# Mutations in a minibinder against an Rv0428c-like SH3 domain protein

The target was the histone acetyltransferase Rv0428c-like SH3 domain-containing protein from Streptosporangiales.

Target sequence, possibly one domain of the protein: MSARFAARLVVSISGADVGQRISLRRRLPTGEYSDVVGVLESWSNKVLAVRRRDGELVEVPEEIMVAAKVVPPQPPPRRRPRRPEPEDG

Starting sequence of the 66-residue minibinder: SNIEIIVESTKLEYDDGSIGYIVWIPYKANGGEIVGIEAAFVDEDDYKSAKSTEELYELAMEKINQ

Here is the predicted structure of the unmutated complex.
Amino acid sequence: MSARFAARLVVSISGADVGQRISLRRRLPTGEYSDVVGVLESWSNKVLAVRRRDGELVEVPEEIMVAAKVVPPQPPPRRRPRRPEPEDG
Amino acid sequence: SNIEIIVESTKLEYDDGSIGYIVWIPYKANGGEIVGIEAAFVDEDDYKSAKSTEELYELAMEKINQ
């Protein structure tokens, strides 16, 4: 989208992603953003239910969701292993 | 400048203790409204290597464009 703002919307999840770990950013009534990371357990009635790793279920109305992305199930490989040898000088 | 660059990040913890980051790049119009958001996943080593907001922005954009 070159002419508008050189920006992309990152709500790249759908109901097909139920069961996947996601990172969801929501806008609180204070205007601040709050991030919820967890497994998307359901998405119905315009509400996403996200299960955090500690077991807490967070329900997020679609209307306050500003971005969401499926996160990798494991971290990407580390950068090319370089062995920086500590040297005294 | 006409465009404000904002970079924010969210820490991701994995079950094996590994750490990664989602780097969010909200894009604001002149009125301060968010008109777009880009995001990149950045591993811990890359994240810590960035020394400024502009470096983190450039790193995230490289990941997005890959």
């Amino acid at each position: 989208m070159s002419a508008r703002f050189a920006a992309r919307l990152v709500v790249s999840i759908s109901g097909a992603d139920v069961g996947q770990r996601i990172s969801l950013r929501r806008r609180l009534p204070t205007g601040e953003y709050s991030d919820v990371v967890g497994v998307l357990e359901s998405w119905s009635n315009k509400v996403l239910a996200v299960r955090r790793r500690d077991g807490e279920l967070v329900e997020v109305p679609e209307e306050i969701m500003v971005a969401a992305k499926v996160v990798p199930p494991q971290p990407p490989p580390r950068r090319r292993p370089r062995r920086p040898e500590p040297e005294d000088g | 400048s006409n465009i404000e660059i904002i970079v924010e990040s969210t820490k991701l913890e994995y079950d094996d203790g590994s750490i990664g980051y989602i780097v969010w790049i909200p894009y604001k119009a002149n009125g301060g409204e968010i008109v777009g958001i880009e995001a990149a996943f950045v591993d811990e080593d890359d994240y810590k290597s960035a020394k400024s907001t502009e470096e983190l922005y450039e790193l995230a954009m490289e990941k997005i464009n890959q």

All structures and binding outcomes described here were predicted computationally, and none was measured in an experiment.

## Y27L/F41L

In the starting design, the initial reference, binder Y27 on strand 2 touched target A7, and F41 on strand 3 rested against target P72 and P76. With Y27L/F41L, predicted affinity matched the reference, which was retained. L27 had no lasting contact, while L41 met target K69 and P72, suggesting that neither aromatic ring was essential.

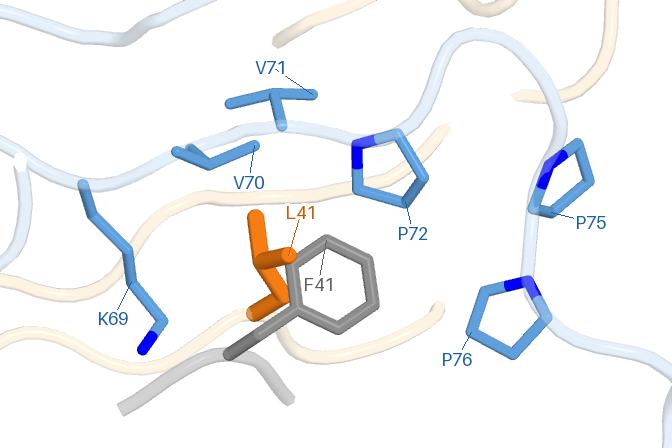
F41L beside target K69, P72 and P76, with the old side chain gray, the new one orange and target residues blue. Each close-up shows one of several predicted models, with close polar atoms joined by dashes; the text goes by what most predictions agree on, which may be fewer bonds.

## E8D/I22P

Binder E8 on strand 1 formed a salt bridge with target R25, and I22 on strand 2 lay against target S23. E8D/I22P was predicted to be a worse binder and could not be placed reliably on the target. Proline may have disrupted the strand, or the shorter aspartate may have reached the arginine poorly.

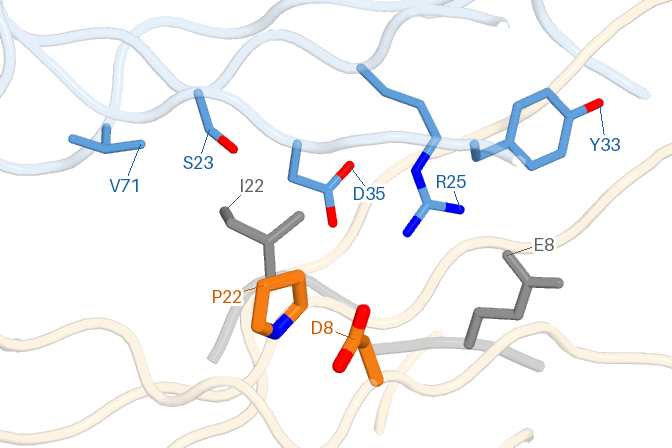
E8D/I22P laid onto the earlier pose, near target S23 and R25.

## S18D/I37E

Binder S18 touched target P75, while I37 contacted target V10 and A67 and shared a backbone hydrogen bond with target R8. The predicted affinity of S18D/I37E came out even with the reference, and neither mutation was kept. In a shifted pose, E37 lost the hydrogen bond but formed a salt bridge with target R25, possibly an even exchange.

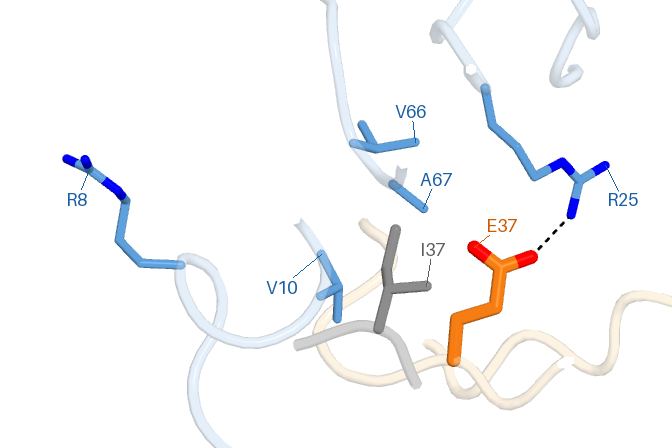
I37E among target R8, V10, R25 and A67.

## I22M

I22M placed a longer, flexible side chain where binder I22 met target S23. The mutation neither helped nor hurt modelled binding and was set aside. Methionine kept that contact and also reached target K69, apparently to little effect.

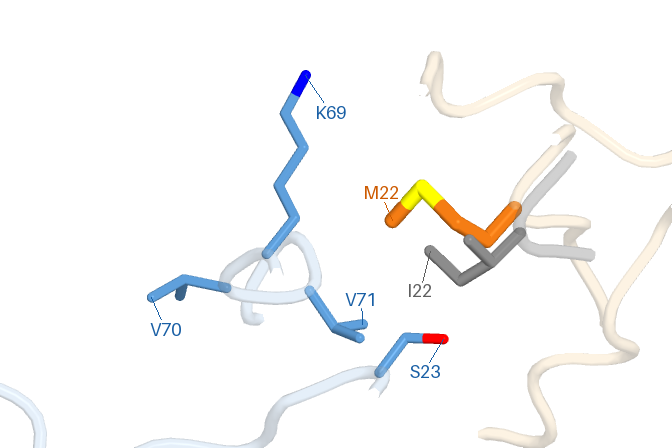
I22M beside target S23 and K69.

## E13D/A39G

Binder E13 made a backbone hydrogen bond to target R21 and a salt bridge with R53, whereas binder A39 only grazed target V10 and K69. Computationally, E13D/A39G bound more favorably and became the reference. D13 made backbone hydrogen bonds to both arginines, G39 made one to target K69, and binder E38 gained a salt bridge with that lysine. Smaller side chains may have allowed a closer backbone approach, although neither mutation was tested alone.

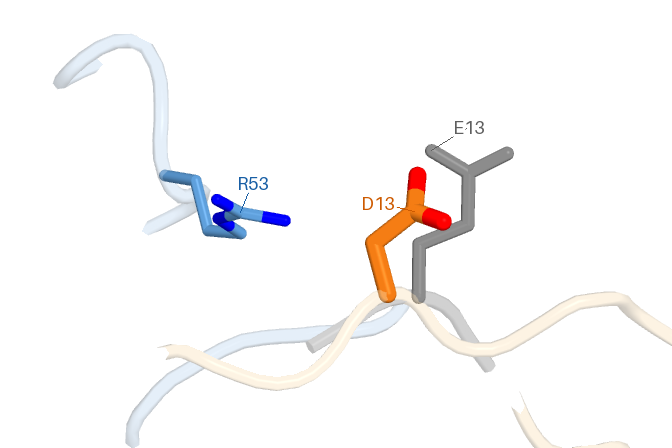
E13D beside target R53.

## V35L/E38L

On strand 3, binder V35 brushed target A6 and A7, and E38 paired with target K69. With V35L/E38L, predicted affinity decreased relative to the reference. L35 remained peripheral, L38 found no stable partner, and the pose shifted, breaking the bond from binder G39 to target K69. Leucine may have been poorly suited to the charged surroundings of position 38.

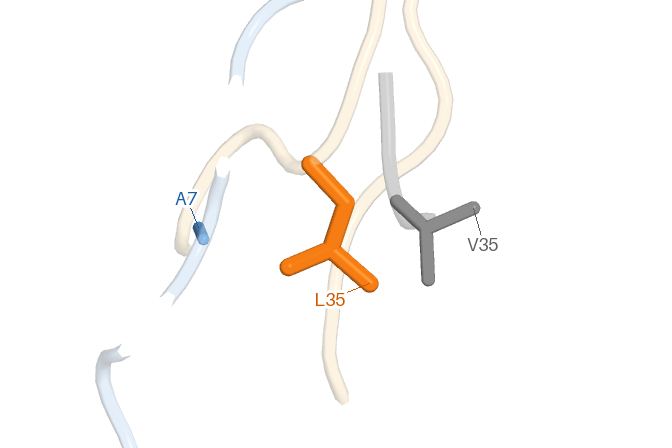
V35L near target A7, with the old binder laid onto the new pose.

## Y14R/Y27R

Binder Y14 lay along target V71 to P75, and Y27 touched target R8. Y14R/Y27R was predicted to be a far worse binder, with no dependable binding pose. Likely causes were the loss of a ring against the proline-rich stretch and the added positive charge facing an arginine-rich target.

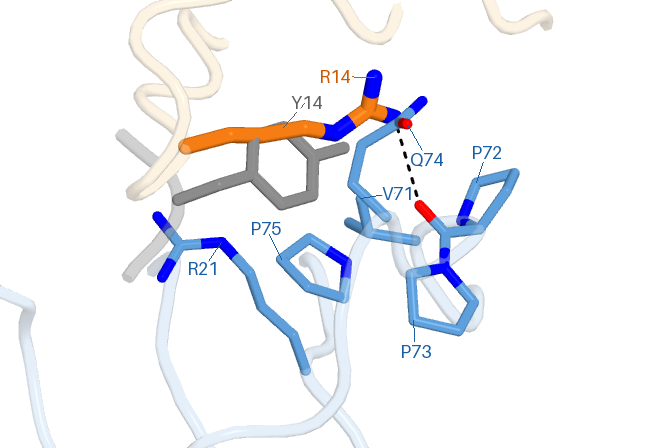
Y14R beside target R21 and V71 to P75.

## D43Y

Binder D43 on strand 3 sat against target R78. The predicted affinity of D43Y came out behind that of the reference. The mutant's placement was uncertain, but a small acid plausibly suited this basic segment better than a bulky neutral ring.

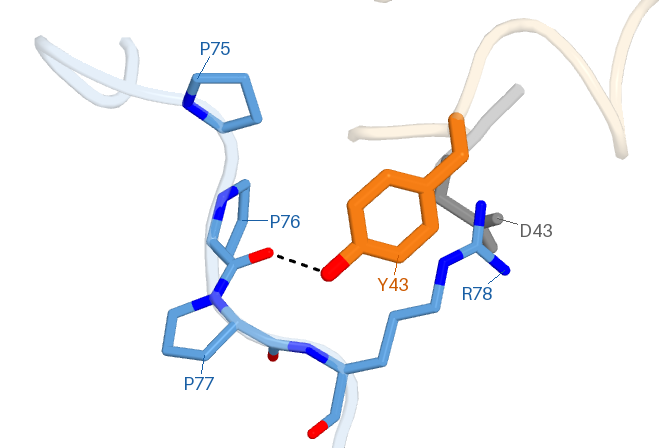
D43Y beside target P75 to R78.

## V35L

V35L was next tried alone, replacing the binder valine that skimmed target A6 and A7. It helped modelled binding and joined E13D/A39G in the reference. L35 held no persistent contact, binder D43 gained one with target P76, and binder E38 lost its salt bridge, so the contacts did not clearly explain the gain. The result implicated E38L in the earlier decline, though probably not through loss of that bridge alone.

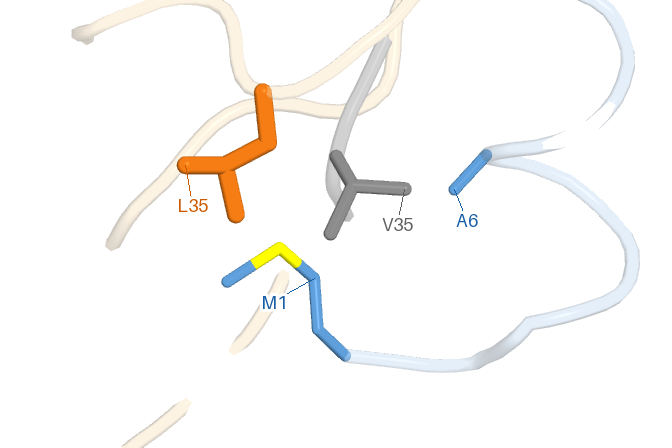
V35L near target M1 and A6.

## I37Y/E38K

Binder I37 contacted target V10 and A67, and E38 now hydrogen-bonded to the backbone of target R8. Computationally, I37Y/E38K bound unfavorably compared with the reference. Y37 reached target R25, Y33 and V66, but K38 only grazed target L9, and the shifted pose cost contacts at binder Y14, I22 and G39. Either the larger ring or the reversed charge could have displaced the sheet.

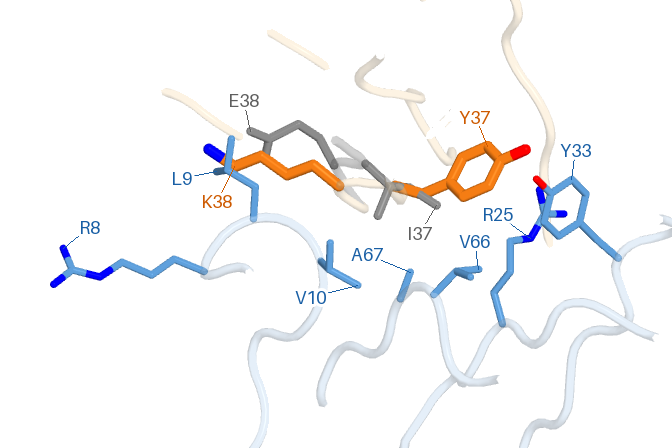
I37Y/E38K among target R8, L9, R25, Y33 and V66.

## S18E/I22V

Binder S18 and I22 rested on target P75 and S23, respectively. With S18E/I22V, predicted affinity fell below the reference. E18 added a salt bridge with target R78, but V22 scarcely reached the target, and the pose moved. Packing lost there and at binder Y14, I37 and F41 may have outweighed the new charge pair.

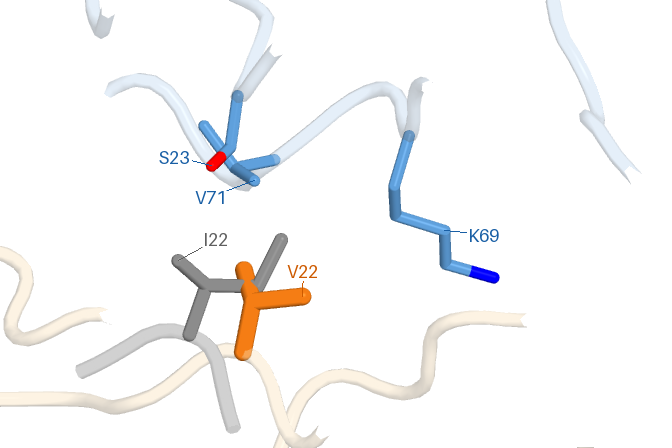
I22V near target S23, K69 and V71.

## D45Y/E62Q

On the binder's helices, D45 and E62 formed salt bridges with target R78 and R79, respectively. D45Y/E62Q gave a worse binder in the prediction. Y45 had no sustained contact and Q62 only brushed target R79, suggesting that charge pairing with these arginines was useful.

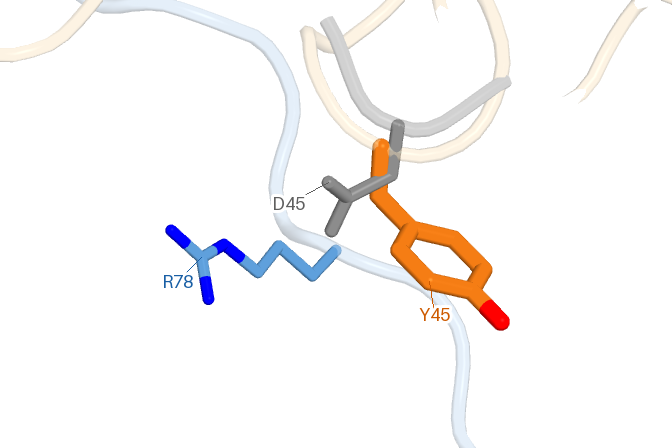
D45Y near target R78.

## E8R/D43N

Binder E8 paired with target R25, and D43 touched target P76 and R78. The computed affinity of E8R/D43N came out behind the reference. N43 kept those contacts and added hydrogen bonds to the backbone of target P76 and P77, while the new binder arginine lay close to target R25. Repulsion there was a likely cause, though losing the charge at position 43 may have contributed.

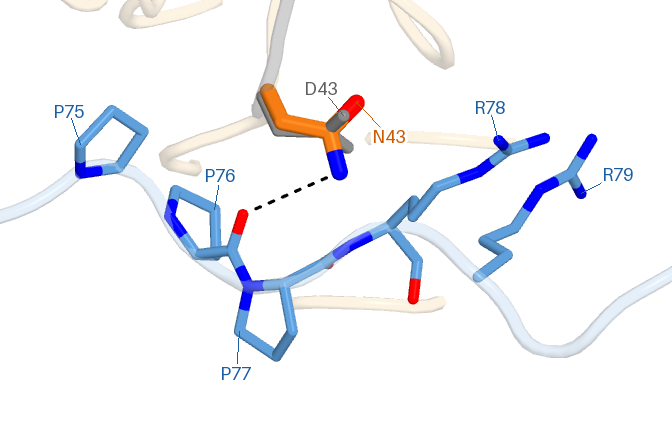
D43N beside target P75 to R79.

## E8W/I37E

E8W/I37E replaced the binder's salt-bridge partner for target R25 and the isoleucine against target V10 and A67. The pair greatly hurt modelled binding and left no credible pose. Because I37E had been tolerated alongside S18D, E8W was the likelier cause, although the backgrounds differed.

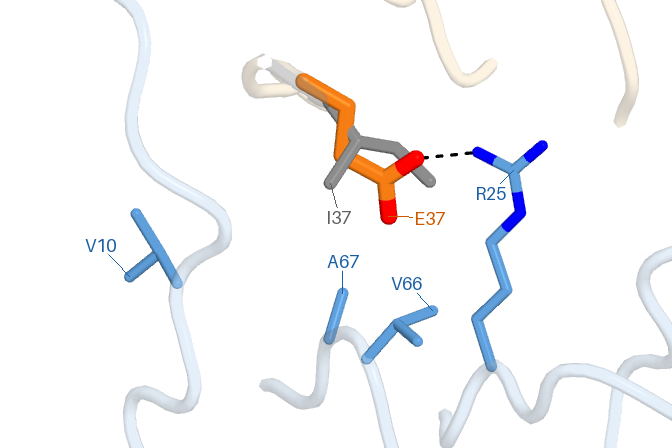
I37E among target V10, R25, V66 and A67.

## P26M/I34L

Binder P26 on strand 2 had no regular target contact, and the loop residue I34 touched target Y33. Computationally, P26M/I34L bound far more favorably and became the reference. Both new side chains met target Y33, and binder L34 and I37 reached target V66, although some contacts elsewhere, including the hydrogen bond from binder G39, were lost. Better hydrophobic coverage of the tyrosine and a more regular strand without proline could each have contributed.

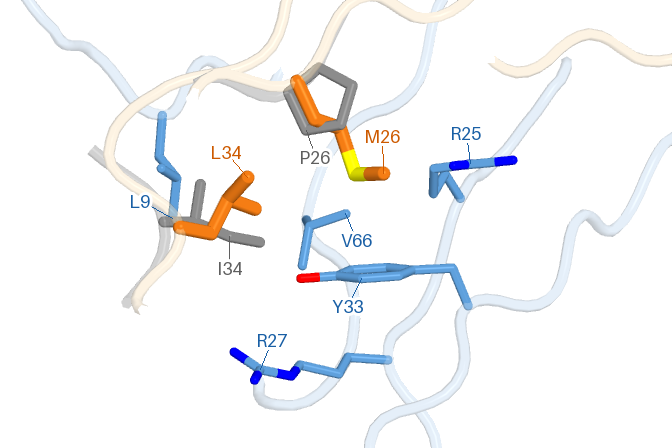
P26M/I34L around target Y33 and V66.

## Y27W

Y27W enlarged a binder residue that by now had no consistent target contact. Predicted affinity matched the reference, so tyrosine was retained. Tryptophan likewise found no partner, suggesting that this position contributed little to the interface.

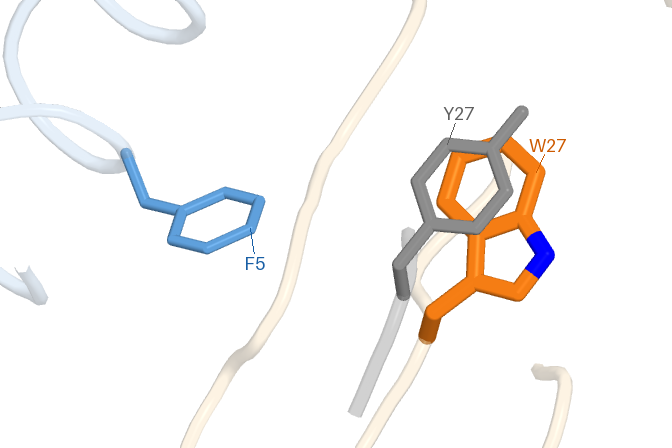
Y27W near target F5.

## E38P/D43E

Binder E38 no longer had a regular target partner, while D43 still touched target R78. E38P/D43E was predicted to be a far worse binder, and its pose could not be assigned with confidence. Proline, which lacks a backbone amide hydrogen, probably disturbed strand 3, but a cost from the longer acid could not be excluded.

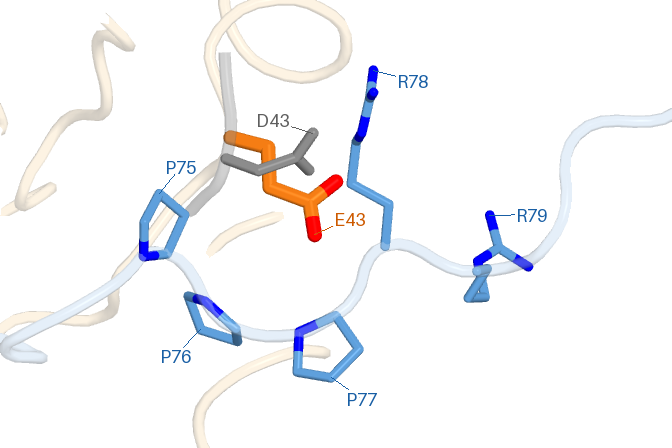
D43E beside target P75 to R79.

## N65A

Binder N65 on helix 2 made no lasting contact with the target. The predicted affinity of N65A came out even, leaving the reference unchanged. A65 was similarly unengaged, and a new salt bridge from binder D46 to target R78 may have offset the one lost between binder E62 and target R79.

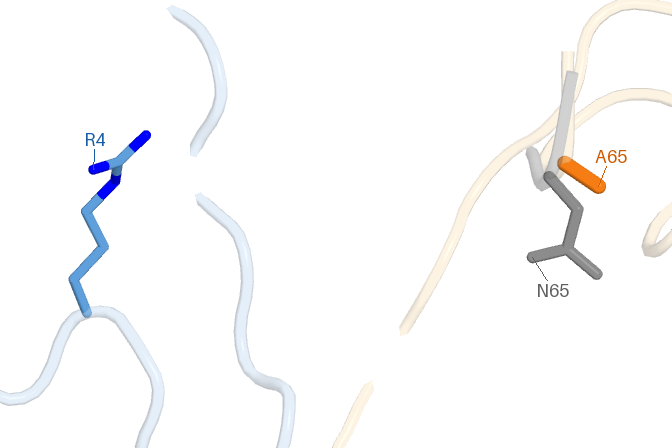
N65A near target R4.

## Y14F/N65M

Y14F/N65M altered the unengaged binder N65 and removed the hydroxyl from Y14, which lay against target V71 and P73 to P75. The pair hurt modelled binding and was not kept. F14 retained the same partners and M65 gained none, so the contacts did not explain the decline.

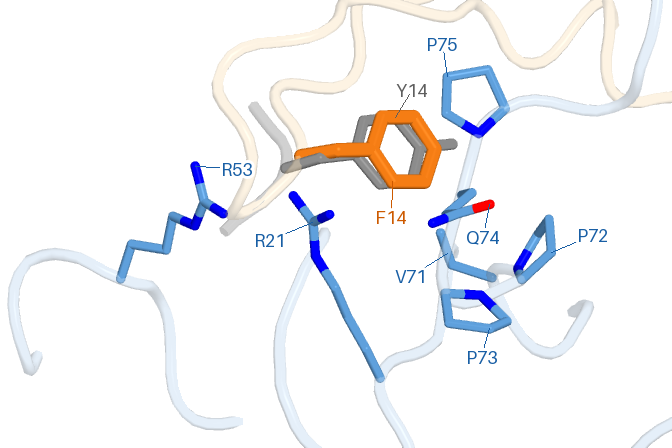
Y14F among target R21, R53 and V71 to P75.

## The final design and the target's preferences

The best design carried E13D/P26M/I34L/V35L/A39G and was predicted, with a confidently modelled interface, to bind far better than the start.

Final sequence: SNIEIIVESTKLDYDDGSIGYIVWIMYKANGGELLGIEGAFVDEDDYKSAKSTEELYELAMEKINQ

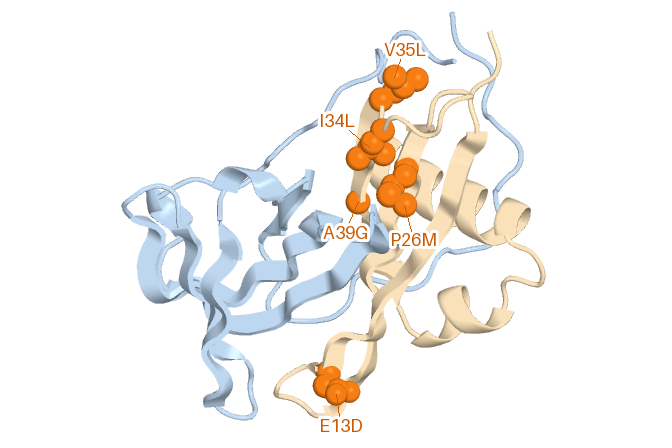
The final complex, with the target pale blue, the binder pale orange and side chains that differ from the start as orange spheres.

The predictions favored a binder sheet with hydrophobic and aromatic side chains across its face. Binder Y14 and F41 lay along the target stretch from K69 to P76, while I22 and W24 covered target S23 and K69, and I37 met target R25, V66 and A67. Methionine at binder position 26 with leucine at 34, both against target Y33, gave the largest gain. The small binder pair D13 and G39 was also favored, as was L35 for less evident reasons.

Around this face, the predictions favored acids opposite arginines: binder E8 at target R25, D15 at target R53, and D43, D46 and E62 at target R78 and R79. Some of these roles, including those of binder D15, W24 and D46, were inferred from contacts alone.

The predictions disfavored introducing proline into strands, adding positive charge, removing acids that faced arginines, shortening binder I22, or replacing binder Y14 or E38, although most of this evidence came from paired mutations. New contacts alone did not ensure better predicted binding, particularly when the pose shifted and existing packing was lost.